# Substitutions in a minibinder against a PepSY-like protein

Our target was the beta-lactamase-inhibitor-like PepSY-like domain-containing protein from Weeksellaceae.

Target sequence: MLNRVYLTASLFVVLSSLLLAQKVTTSKFGEIGYTMSQKQVAALTPDKLAVYEVTNKYMPEQDIIVHGIKYHISYYKNMKTNQFEVYTVSSSDQKISTLSGIKIGSTLEDLWKSYKKYDISIQEGREDEETKSTRVFMINDIDNGCTLSFYLKNNVVVKMMLSNESGYLNNNIYED

Starting binder: MERTQYVVRTEVINPTLENIGQVLINYVWATSPDDAIARARADVRMLRHQLGFDEDDVEMRVIG

Folding the sequences together gives this model.
């Protein structure tokens, strides 16, 4: 039985899917916005195959598929809204690219060319379980308070992650 | 004085952390080696949730 609230939410999700544009901006990673609540993320897809997994009650995580693109999302609790909101979004889908044009398959040389004027952190020796990458190229976008992370395997980007560090630092009540 | 790129080797020295001995290489635009260390500390603090350590868990040394 579908009540008026469910019907309205379902219709909104269907209409949103008709837009079809997949973009990464400083506030969005594909269709996932960093200010979205956990419930808003769940409403993005009619896909019954979407998977939601809560592994840490302080920072729950979720895999979700939206228009054929798989995202991994972590949340933080925003103390001002008392809602879990997007903290990090990552994907290994080849259709996603950053504003600078970096995507899956870009090289370490491409990253240096794009970001040499930024402060750069390269972490080595910590294996990412999902991709088996052992090197992460990280930059801070000070203007947005966001961090871009590029997981490298054999110096080729295999996963990208956008993190809303400013939102987490300013609004999180779980600062252990 | 003009900023130039310094290379700062950052190593996790906190023995309570699983990632003790892990190395992070920080490339920072700074005016001096001391400024480079200050900037590298700020960058580690910004990234601390992704890194699993913070600027108080590490030893930093300007290299090259």

Every structure and binding outcome here was computed, and none was measured.

## M46R

M46R rendered the binder far more potent in prediction. On the binder's helix, methionine had rested against target N140, G145 and E165. Arginine still met N140 and E165 and added hydrogen bonds to N140 and T147, although binder D43 lost its bond to N140. A long hydrogen-bond donor probably suited this polar, partly acidic patch. This variant became the parent, the design on which further substitutions were made.

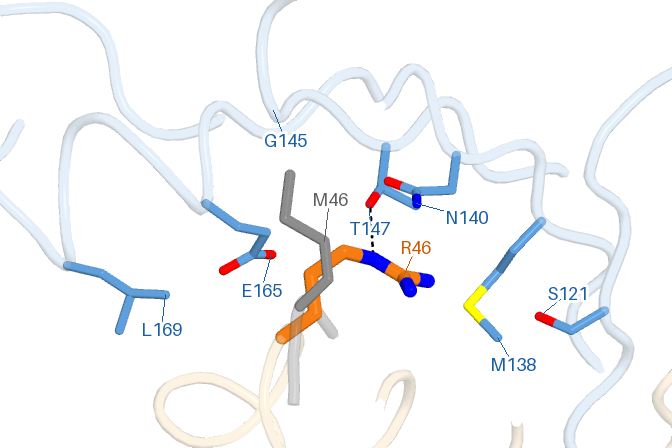
M46R near target N140, T147 and E165, with the old side chain gray, the new one orange and target residues blue. Here and below, any dashes link polar atoms that lie close in one sampled model; a bond that most other predictions lack is treated as absent in the text.

## I25M and R46Q

The modeled complex suggested that I25M with R46Q greatly loosened binding. On the binder's second strand, position 25 lost its backbone hydrogen bond to target E124. Glutamine at 46, shorter and uncharged, gave up arginine's bonds to target N140 and T147. Either loss could have mattered, and we kept the parent.

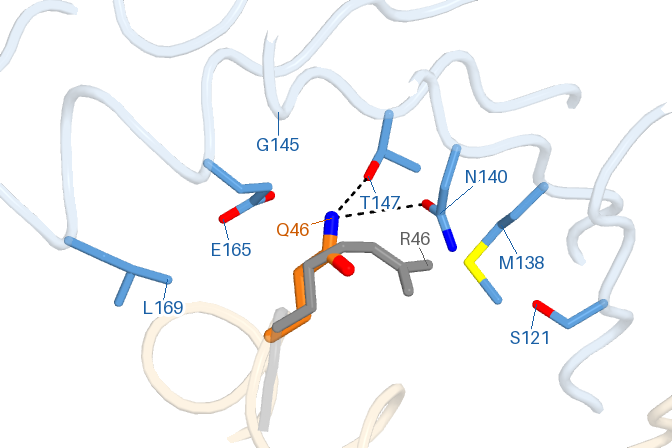
R46Q near target N140, G145, T147 and E165.

## W29F

For W29F, the computed verdict was detrimental. Tryptophan, on the second strand, had lain against target W112, I120 and I122, whereas phenylalanine reached only W112. In this pose, the smaller ring apparently covered too little of that hydrophobic patch.

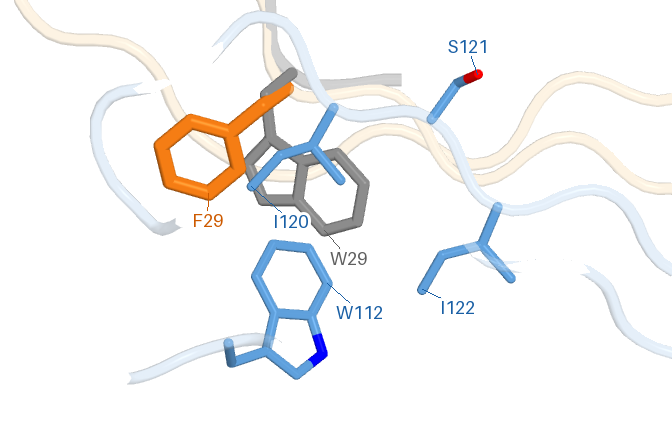
W29F beside target W112, I120 and I122.

## H49N

H49N was a predicted regression from the parent. The helix histidine had contacted target Y168, L169 and E175, while asparagine only grazed Y87 as the binder shifted. Losing the ring probably removed a useful packing surface, and H49 stayed.

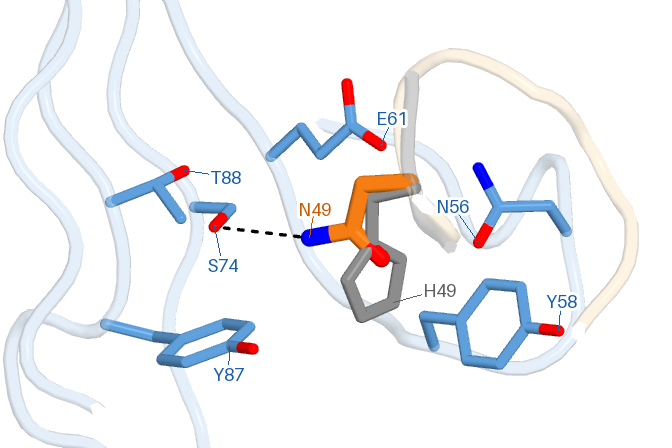
H49N near target Y58, Y87 and T88, with the old binder overlaid on the new pose.

## I25M and N26R

Against the target, the form with I25M and N26R was predicted to perform far worse than the parent. Position 26 exchanged a hydrogen bond to target Q123 for bonds to S121 and N140. The binder's strand also slid, pairing position 25 with target I122 instead of E124. New hydrogen bonds were thus no guarantee of improvement, though we could not separate the two substitutions.

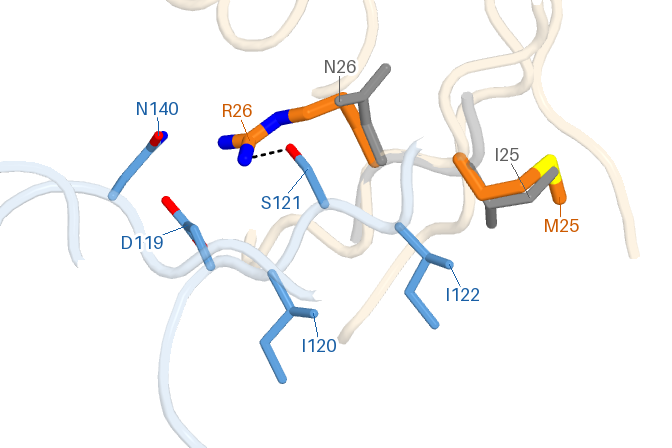
N26R and I25M near target S121, I122 and N140, with the old binder overlaid on the new pose.

## N26T and L47H

N26T with L47H made the binder more potent in the model. Threonine on the strand gave up the hydrogen bond to target Q123. On the helix, histidine kept leucine's contact with target M138, reached T147 and hydrogen-bonded to E165. That polar contact may have outweighed the losses, but neither substitution was tested alone. Both passed into the new parent.

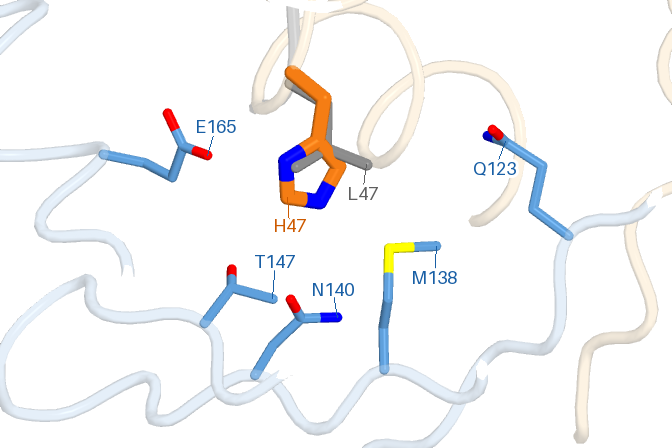
L47H among target M138, T147 and E165.

## V28I and D43I

The model indicated that V28I with D43I loosened binding. Strand position 28 touched the target only lightly before and after. Helix position 43 traded a hydrogen bond to target S121 for packing against N140, and the binder moved, with its I25 pairing to target I122 instead of E124. The contacts singled out no cause, and the parent stood.

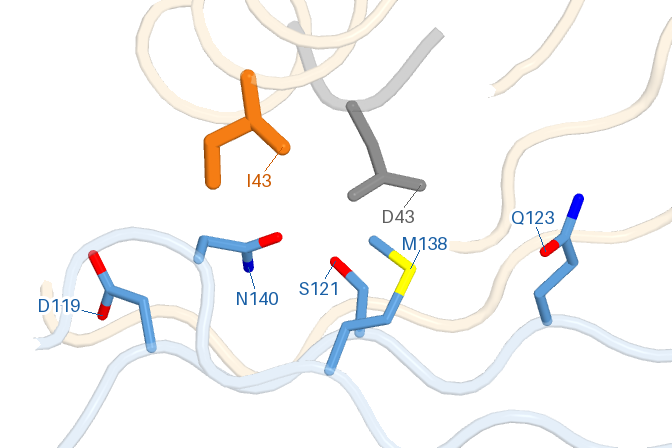
D43I near target S121, M138 and N140.

## W29F and D43I

The prediction judged W29F with D43I detrimental. Phenylalanine again kept target W112 but let go of I120 and I122, while isoleucine could not replace aspartate's hydrogen bond to target S121. Binder R46 also lost its hold on target N140. New hydrogen bonds elsewhere apparently did not compensate.

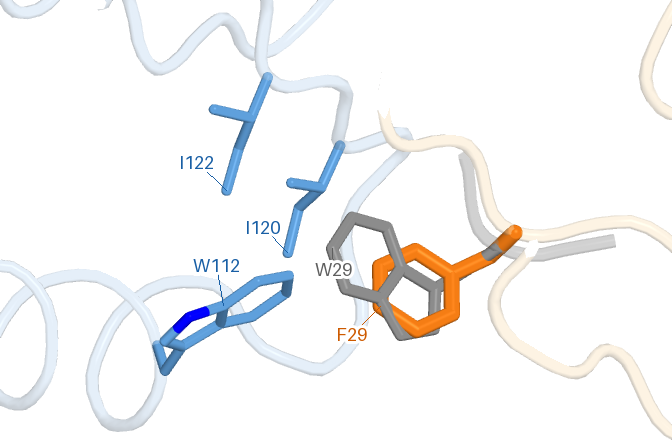
W29F with target W112, I120 and I122.

## V28I, W29F, D43I and H47L

Together, V28I, W29F, D43I and H47L were a predicted improvement on the parent. The binder shifted, and its V23 now paired with the backbone of target E124. Binder I28 settled against target D119. Position 29 left the hydrophobic patch for target K117, its backbone bonding to D119. On the helix, I43 met target N140 in place of S121, and the restored L47 lay against T147 and E165 without histidine's hydrogen bond.

Notice that three of these substitutions had appeared in losing variants. Their value seemed to depend on the combination and its pose. All four were carried forward.

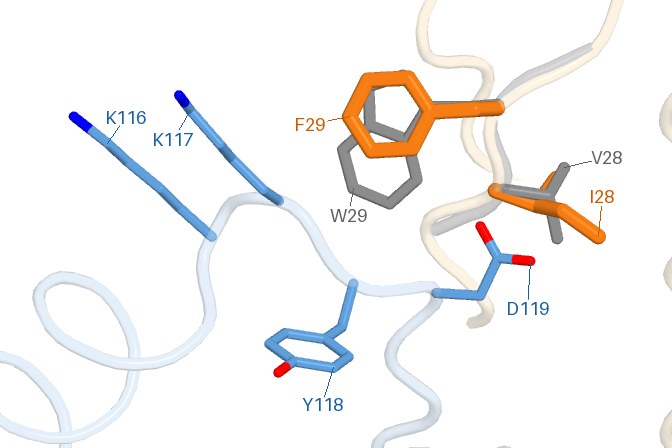
W29F and V28I near target K117, Y118 and D119, with the old binder overlaid on the new pose.

## L24F and I25V

The L24F and I25V form fared far worse than the parent in prediction. Phenylalanine kept leucine's contacts with target S121 and Q123 and added M138, while valine preserved the backbone bond to target I122. The contacts along this strand did not explain the drop.

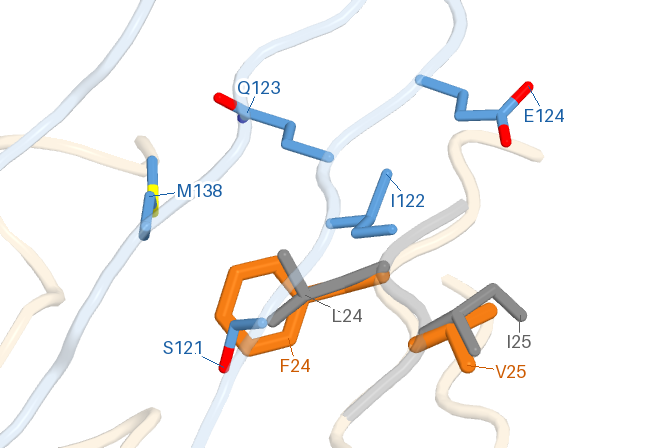
L24F and I25V beside target S121, I122, Q123 and M138.

## R48Y and L51Y

R48Y with L51Y left the binder far less potent, as modeled. Helix position 48 had little contact either way, but L51 had nestled against target M138, and its replacement merely brushed R126. Binder R46 and Q50 also lost hydrogen bonds to target N140 and S163, respectively. Perhaps the bulky rings unsettled the helix against the target.

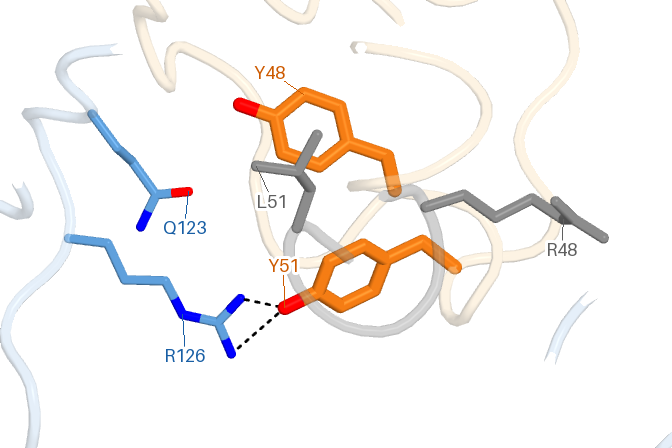
L51Y and R48Y near target Q123 and R126, with the old binder overlaid on the new pose.

## V23T, I25V, Y27G and R46S

The modeled complex suggested that V23T, I25V, Y27G and R46S together weakened binding greatly. All three strand positions kept their backbone bonds. Glycine, however, removed the ring that had covered target W112, I120 and I122, and serine lost arginine's bonds to the backbone of target N140 and G145. Strand pairing alone seemed insufficient.

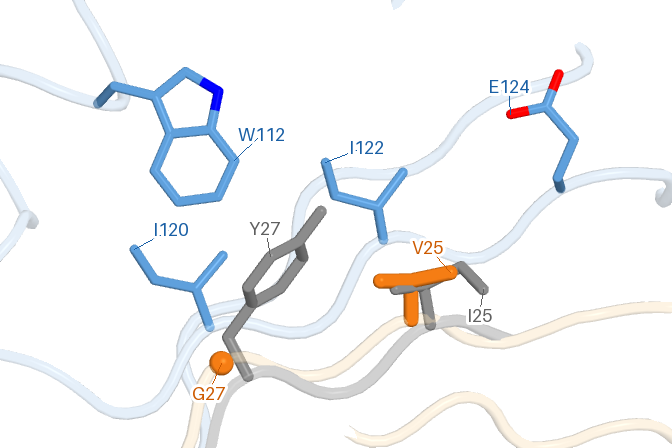
Y27G and I25V near target W112, I120 and I122.

## T31V

T31V came out as inconsequential in the computation. Neither residue at this binder loop position made lasting contact with the target, which probably explained the indifference. The parent kept threonine.

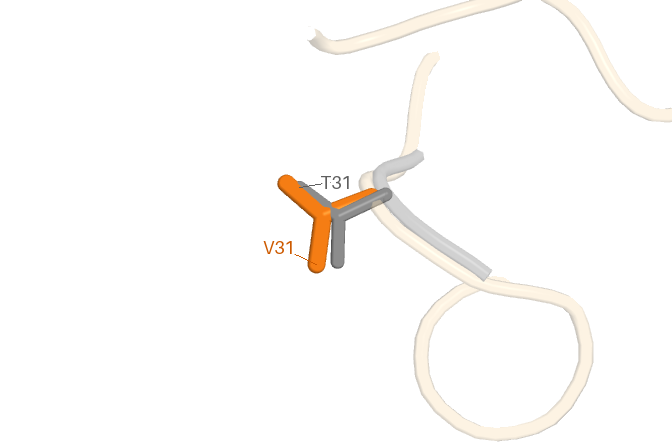
T31V, with no target residue near enough to draw.

## Y27I and R46V

Y27I with R46V marked a large predicted regression. Isoleucine retained target W112 and the backbone bond to I120, but lost tyrosine's packing against I120 and I122. Valine touched target E165 and L169 but lacked arginine's hydrogen bonds. Both side chains may have been too short, though their effects were not separated.

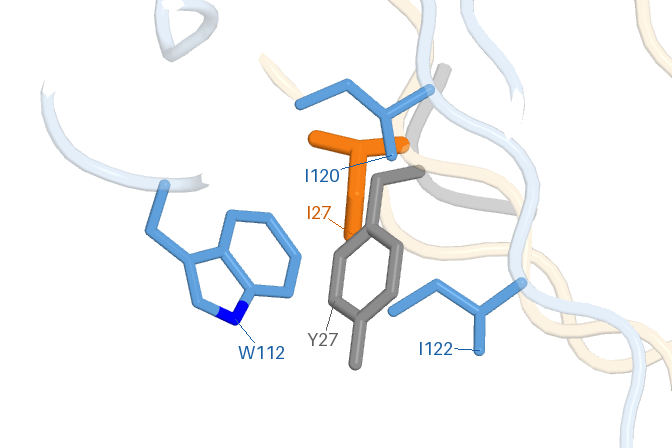
Y27I beside target W112, I120 and I122.

## G64Q

The G64Q form was predicted to perform on a par with the parent. This terminal residue of the binder's third strand had no persistent target contact as glycine or glutamine, and the substitution was not kept.

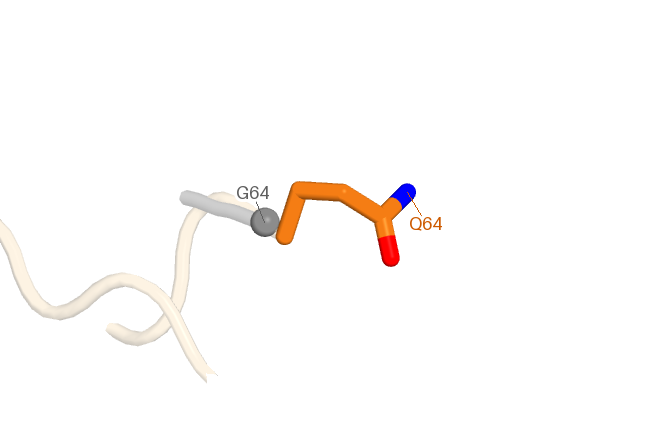
G64Q, with no target residue near enough to draw.

## V12L and T26L

V12L with T26L rendered the binder more potent in prediction. Position 12, on the first strand, made no stable target contact in either form. Leucine at 26 lost threonine's hydrogen bond to target S121 and only skimmed I120 and S121. The contacts did not account for the gain, and both substitutions were kept.

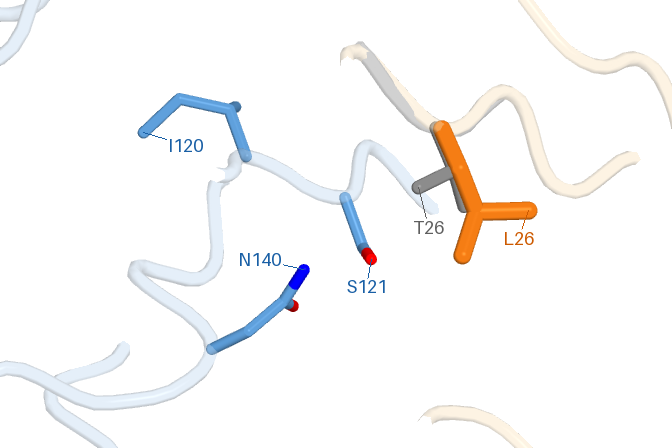
T26L near target I120, S121 and N140.

## What the predictions favored

That variant was the best overall, with a confidently modeled interface and far better predicted binding than the start. It carried V12L, T26L (N26 originally), V28I, W29F, D43I and M46R.

Final binder: MERTQYVVRTELINPTLENIGQVLILYIFATSPDDAIARARAIVRRLRHQLGFDEDDVEMRVIG

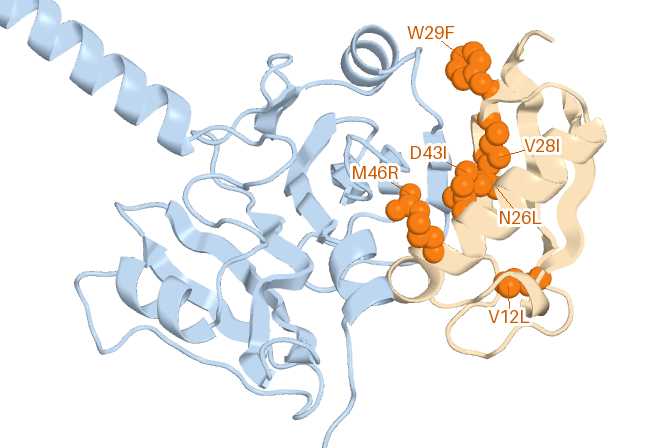
The final complex, with the target pale blue, the binder pale orange and side chains that differ from the start as orange spheres.

So what did this target want? The predictions favored a binder strand whose V23, I25 and Y27 paired with the backbone of target E124, I122 and I120. They favored an aromatic ring at binder position 27 over target W112, I120 and I122. Phenylalanine at 29, beside target K117 and Y118, was accepted only with accompanying substitutions and a shifted pose.

On the binder's helix, the clearest preference was for arginine at 46, donating hydrogen bonds around target N140. Histidine at 49 offered a ring to target Y168, and Q50 a polar partner to target S149. Aliphatic side chains at 43, 47 and 51 met target N140, T147 and M138, respectively.

The predictions argued against shortening binder positions 27, 46 or 49, replacing I25, or placing aromatic rings at 24, 48 and 51. Of those warnings, only the one at 49 came from a lone substitution.